# Shaping a minibinder against a phage tail protein

The target is a phage tail protein from Escherichia coli, or possibly one domain of it. Its binding site combines an exposed strand edge with a largely aromatic surface formed by strands and a neighboring helix.

Target sequence: GDGYEQRRPTGLNARLKTFQAVFRVTDEPTRRWLDEFLSWHGGYRAFLWRPPKHNRTVRVVCREWSITDNARYSDFSCMMEQVIR

The starting minibinder has 65 residues: DETYEIDLSGIDEKIRKLLKEALEEIKKDFSKKVRERLFKELMKEADGQEDVKYFIEEIFAMLNQ

In silico complex, binder last:
């Protein structure tokens, strides 16, 4: 398995929403790019995110992500946690 | 809880090259001018691929905070 890097938030504020975005990747160079990007940048910066097919922006942090590999593709599951400013 | 699935199988060699350039610039000095240029080029190459366009928007939203 290549899901070696994952950060786990405490999740102590249960009143805030969470969202999950799953990015399906079918080639090794793109998988490597995304793994490197998330490892370098993800997990601690809040940003303004517009969920797919919604006309609404929320302030979130990608607190954790996981990678699920199979023979045909890899799924990057990113957990977006809403934050209060 | 809402789950959003974004299919990145449409990323081709042109987009991968631009993404590689973006990552290298991020690690070095990701100026606003370079960021805007790369975003434009990525969105142009991804035209017609809504999931890839969304992915590019998401990546750059993370970078612009």
């Amino acid at each position: 398995g290549d899901g070696y890097e994952q950060r786990r938030p405490t999740g102590l504020n249960a009143r805030l929403k969470t969202f999950q975005a799953v990015f399906r990747v079918t080639d090794e160079p793109t998988r490597r790019w995304l793994d490197e990007f998330l490892s370098w940048h993800g997990g601690y910066r809040a940003f303004l995110w517009r969920p797919p097919k919604h006309n609404r922006t929320v302030r979130v942090v990608c607190r954790e992500w996981s990678i699920t590999d199979n023979a045909r593709y890899s799924d990057f599951s990113c957990m977006m946690e809403q934050v209060i400013r | 809880d809402e789950t959003y699935e974004i299919d990145l199988s449409g990323i081709d060699e042109k987009i991968r090259k631009l993404l590689k350039e973006a990552l290298e610039e991020i690690k070095k000095d990701f100026s606003k001018k370079v960021r805007e240029r790369l975003f434009k080029e990525l969105m142009k190459e991804a035209d017609g691929q809504e999931d890839v366009k969304y992915f590019i928007e998401e990546i750059f939203a993370m970078l612009n905070q």

The binder's first strand pairs with target Q20, V22 and R24. Its first helix lies against target W33, F37 and W40, and its third helix reaches across target F23, F37, F47 and W49. All structures here, and every gain, loss or lack of change in affinity, are computed rather than measured.

## The helices and the loop after the strand

Round 1 applies L19P/L63P/Q65I to the starting design, and predicted affinity is much lower. Binder L19 originally rests on target W33, L63 on target F37 and H41, and Q65 on target R45. The variant cannot be placed reliably. Both prolines fall in helices and probably disturb their backbone hydrogen bonding, although no replacement is tested alone.

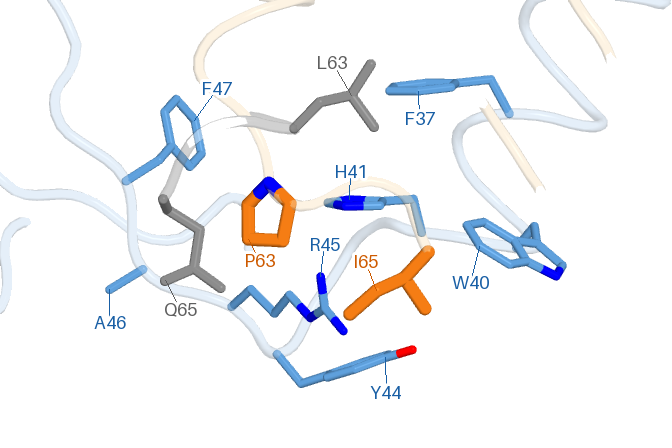
Q65I and L63P overlaid on the earlier pose near target F37, H41 and R45, with old side chains gray, new ones orange and target residues blue. Here and below, any dashes link polar atoms that lie close in one sampled model; only those that persist from model to model count as bonds in the text.

In round 2, L8Y is predicted to be strongly deleterious. Binder L8 sits just past the strand, packing against target F23, R24 and V25 while its backbone hydrogen-bonds to R24. No convincing complex emerges with tyrosine, whose ring may be too bulky here.

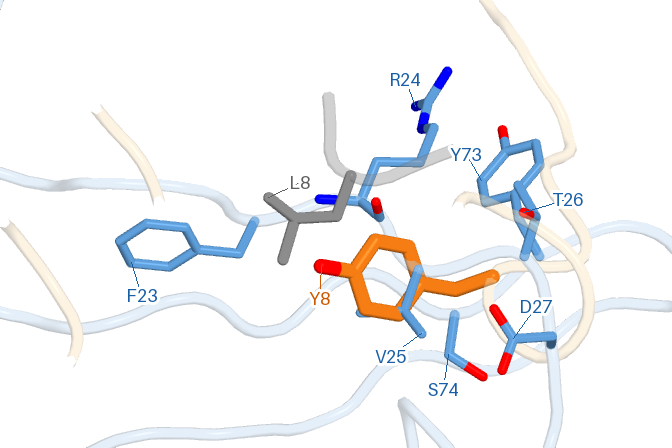
L8Y overlaid on the earlier pose beside target F23, R24 and V25.

Round 3 tries I11S, which is expected to hurt greatly. Binder I11, in the same loop, touches target T30. Small, polar serine presumably gives up that nonpolar packing, but the variant's position on the target is uncertain.

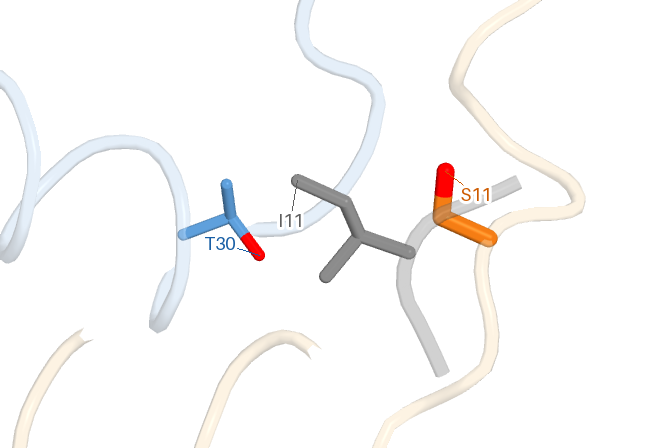
I11S overlaid on the earlier pose next to target T30.

With L8D/L23M/I26N in round 4, predicted affinity falls sharply. In the first helix, binder L23 normally covers target W33, E36 and F37, and I26 meets target F37 and W40. The variant has no dependable binding geometry. Burying polar groups at positions 8 and 26 is a likely cost, though the three effects cannot be separated.

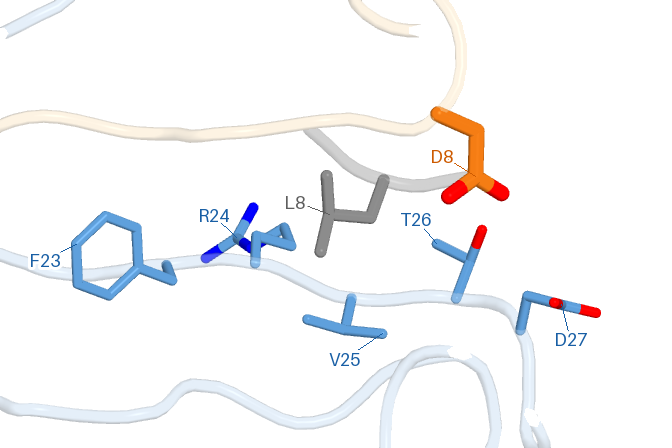
L8D with target F23, R24 and V25.

Round 5 makes the replacement I11V, and predicted affinity is lower. Whether valine still reaches target T30 is unresolved. The loss is smaller than with serine, suggesting that both nonpolar character and length matter at this loop position.

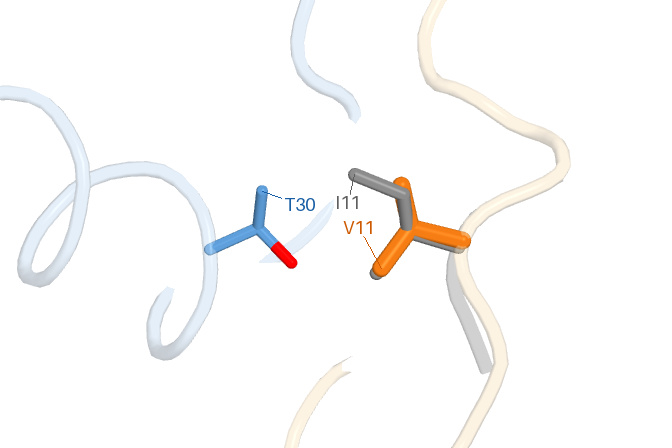
I11V beside target T30.

L19F, in round 6, is predicted to be deleterious. Binder L19 packs against target W33 and hydrogen-bonds to it through the backbone. A rigid phenyl ring may fit less well beside the indole, but there is no trustworthy complex to confirm this.

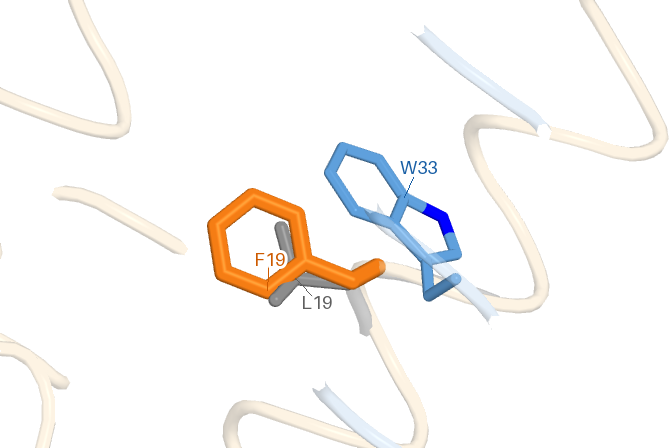
L19F beside target W33.

## The third helix and the paired strand

Round 7 introduces F55M, and predicted affinity is far lower. Binder F55 projects from the third helix toward target F23, W33 and L34. Methionine is also nonpolar, yet leaves the binding mode undefined. Its flexible, unbranched chain may fill the space poorly.

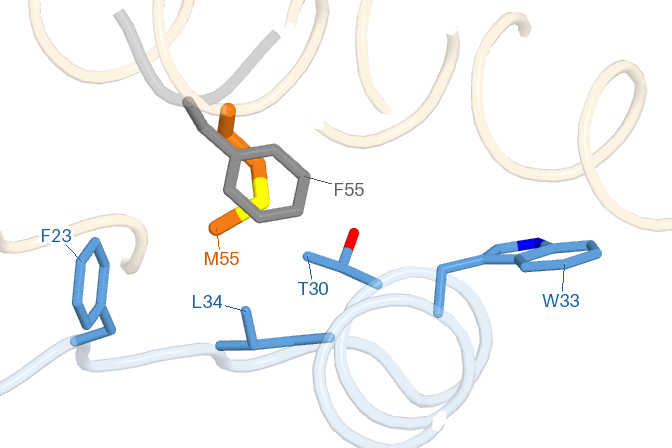
F55M among target F23, W33 and L34.

Round 8 combines D1A/L8M/Q65N and is expected to hurt severely. The replacements affect binder D1's hydrogen bond to target T18, L8's packing around target F23 and Q65's contact with target R45. The new contacts cannot be assigned. A need for leucine's shape at position 8 would fit rounds 2 and 4, but the terminal changes may contribute.

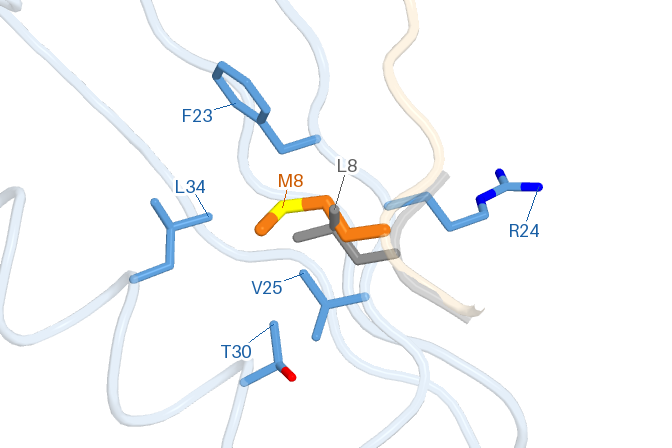
L8M with target F23, V25, T30 and L34.

In round 9, Y4F/E58Y/I59V gives much higher predicted affinity. On the binder's strand, F4 loses tyrosine's hydrogen bond to target H54 but keeps the backbone pairing and the packing against target F19, W49, P51, P52 and H54. In the third helix, V59 touches target W33 and F37 as isoleucine did.

Contacts change most at binder position 58. Glutamate packs against and hydrogen-bonds to target W49, whereas tyrosine lies among target F23, F47, W49 and M80. Exchanging a charge for a ring in this nonpolar hollow plausibly helps, though the gain belongs to the three replacements together. Elsewhere, binder T3 gains a hydrogen bond to target Q20, and binder M62 takes over from L63 in contacting target H41. This variant becomes the best design so far.

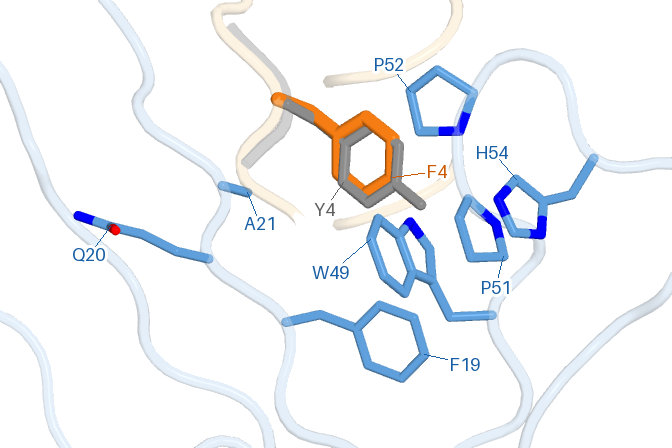
Y4F among target F19, W49, P51, P52 and H54.

Round 10 adds S9P to that design and is predicted to be highly deleterious. Binder S9 lies against target T26. With proline, no reliable complex forms in the prediction, perhaps because its ring constrains the loop next to the backbone bond between binder L8 and target R24.

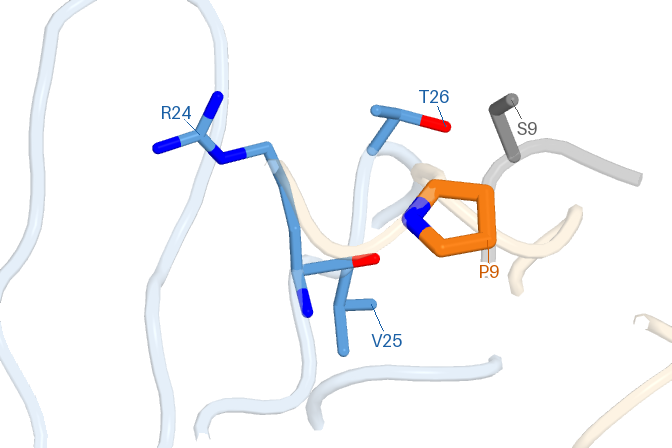
S9P overlaid on the earlier pose near target R24, V25 and T26.

For E57Y/V59A/Q65I in round 11, predicted affinity drops steeply. Binder E57 only grazes target R50, while V59 packs against target W33 and F37, and Q65 against target R45 and F47. Alanine may be too short to cover the rings facing position 59, but the variant's placement is uncertain and the cause is not isolated.

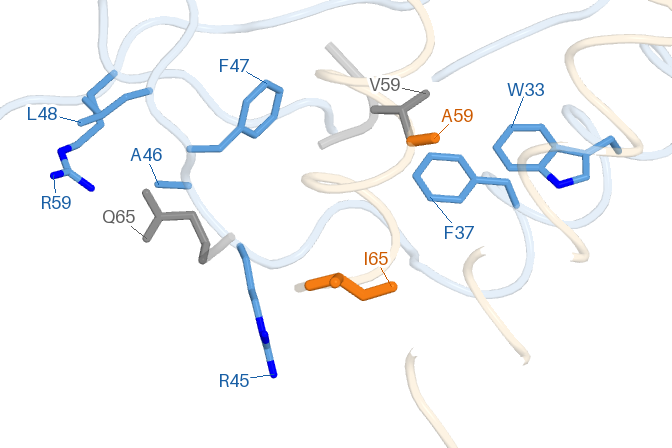
Q65I and V59A overlaid on the earlier pose with target W33, F37, R45 and F47.

Round 12 tests E5N/K20L/V59N, with much lower predicted affinity. Binder E5 and K20 make only glancing contact with target V22 and W33, respectively. Although no clear binding mode remains to inspect, suspicion falls on V59N, which would put a polar amide against target W33 and F37.

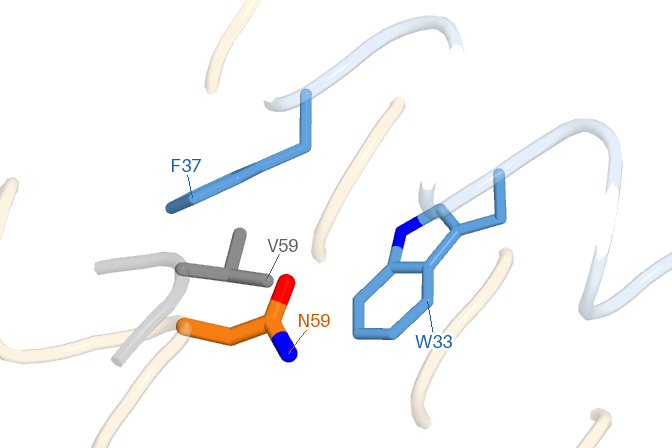
V59N facing target W33 and F37.

F4N/K27Y/Y54F, in round 13, is expected to hurt badly. It removes binder F4's ring, the charge behind K27's salt bridge to target E36, and the hydroxyl of Y54, which rests on target P52. The resulting complex is poorly defined, and any of these losses could matter.

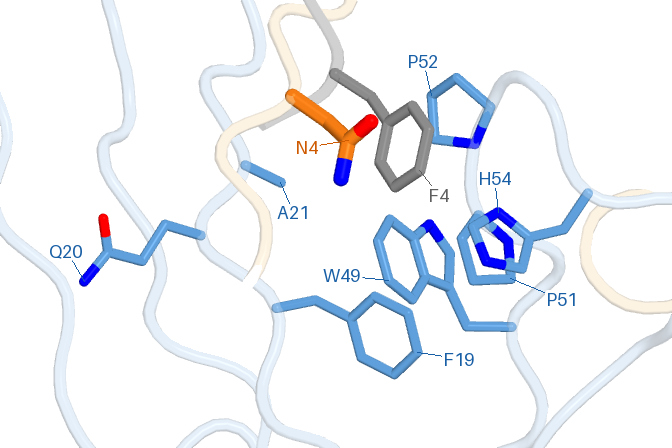
F4N with target F19, W49, P51, P52 and H54.

Round 14 makes the single replacement F4L, and predicted affinity is lower. Leucine preserves the backbone bonds to target Q20 and V22 and still touches target W49 and P52, but loses F19, P51 and H54. Binder E2 picks up a contact with target F19, apparently without compensating. This broad patch seems to need a ring.

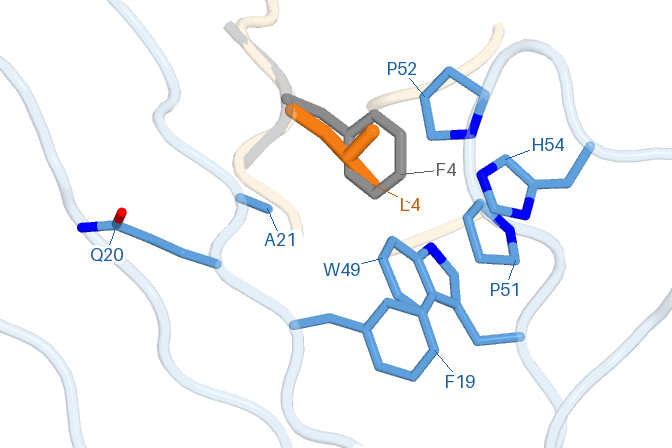
F4L with target F19, W49, P51, P52 and H54.

## The surface around target F23

In round 15, F55L is predicted to be beneficial. Leucine keeps the contact with target F23 and gives up W33 and L34. Meanwhile binder L23 and L63 gain packing against target W40, binder Y58 reaches target C78, and binder L8 loses its packing against target R24. A compact, branched side chain may let the helices settle more closely, although the comparison with methionine in round 7 involves a different background. L55 joins the best design so far.

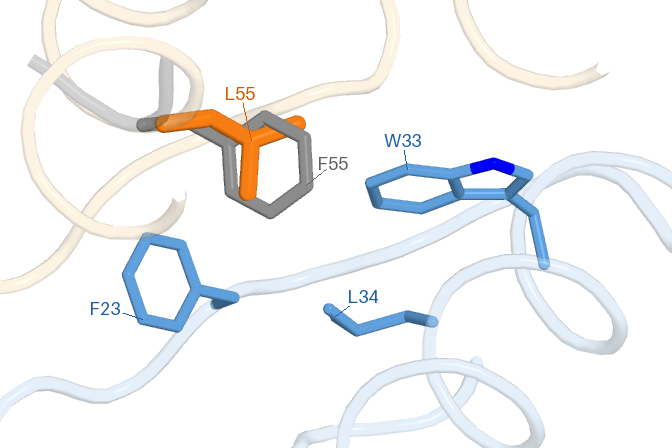
F55L with target F23, W33 and L34.

Round 16 tries L55I, and predicted affinity is far lower. Where leucine rests on target F23, its isomer yields no credible arrangement. Isoleucine branches closer to the backbone, which may crowd the helix or misdirect the side chain. Shape appears to matter here beyond size and hydrophobicity.

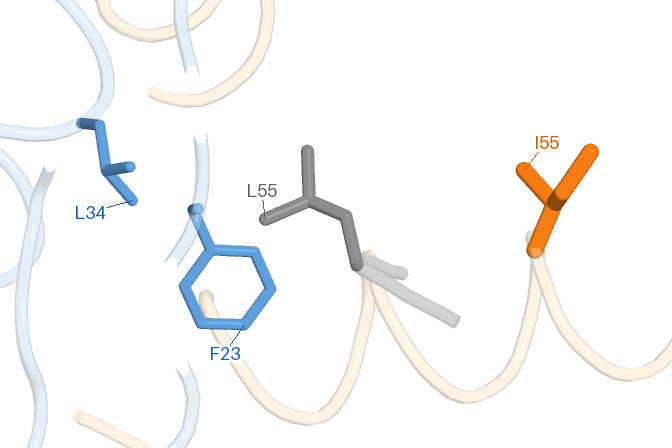
L55I overlaid on the earlier pose near target F23 and L34.

Y58F, in round 17, is expected to help. Phenylalanine keeps tyrosine's contacts with target F23, F47, W49, C78 and M80, and binder A61 gains packing against target W49. Since the ring's partners are unchanged, the likely benefit is that a hydroxyl no longer has to shed water to enter a nonpolar hollow. The replacement is kept.

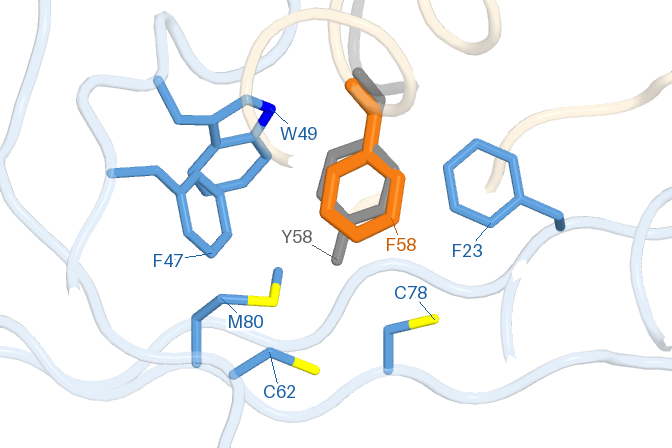
Y58F among target F23, F47, W49, C78 and M80.

## The whole interface

The best design overall carries Y4F/F55L/E58F/I59V, and its predicted affinity is much higher than that of the start.

Final sequence: DETFEIDLSGIDEKIRKLLKEALEEIKKDFSKKVRERLFKELMKEADGQEDVKYLIEFVFAMLNQ

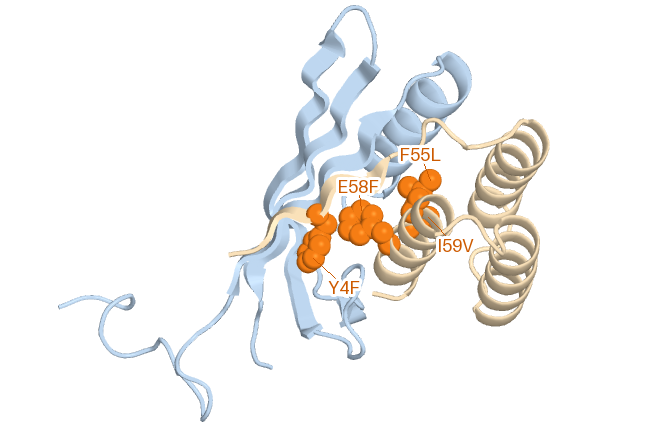
The final complex, with the target pale blue, the binder pale orange and side chains that differ from the start as orange spheres.

The predictions favor a binder that pairs a strand with target Q20, V22 and R24 and covers the adjoining aromatic surface with closely fitted nonpolar side chains. They favor an aromatic ring at binder position 4, against target F19, W49 and P52, and phenylalanine at 58, in the hollow lined by target F23, F47, W49 and M80. Leucine is preferred at binder positions 8 and 55, beside target F23, and at 19, beside target W33. Valine suits position 59, though it is tested only in combination. Isoleucine is preferred at 11, even though it lies outside the final interface. At the rim, the final model retains salt bridges from binder R16 and K27 to target D27 and E36, respectively.

The predictions disfavor proline at binder position 9, smaller residues at 4 and 11, aromatic rings at 8 and 19, and methionine or isoleucine at 55. Less directly, the combined replacements argue against prolines in the helices, alanine at 59, and polar side chains at the nonpolar contacts.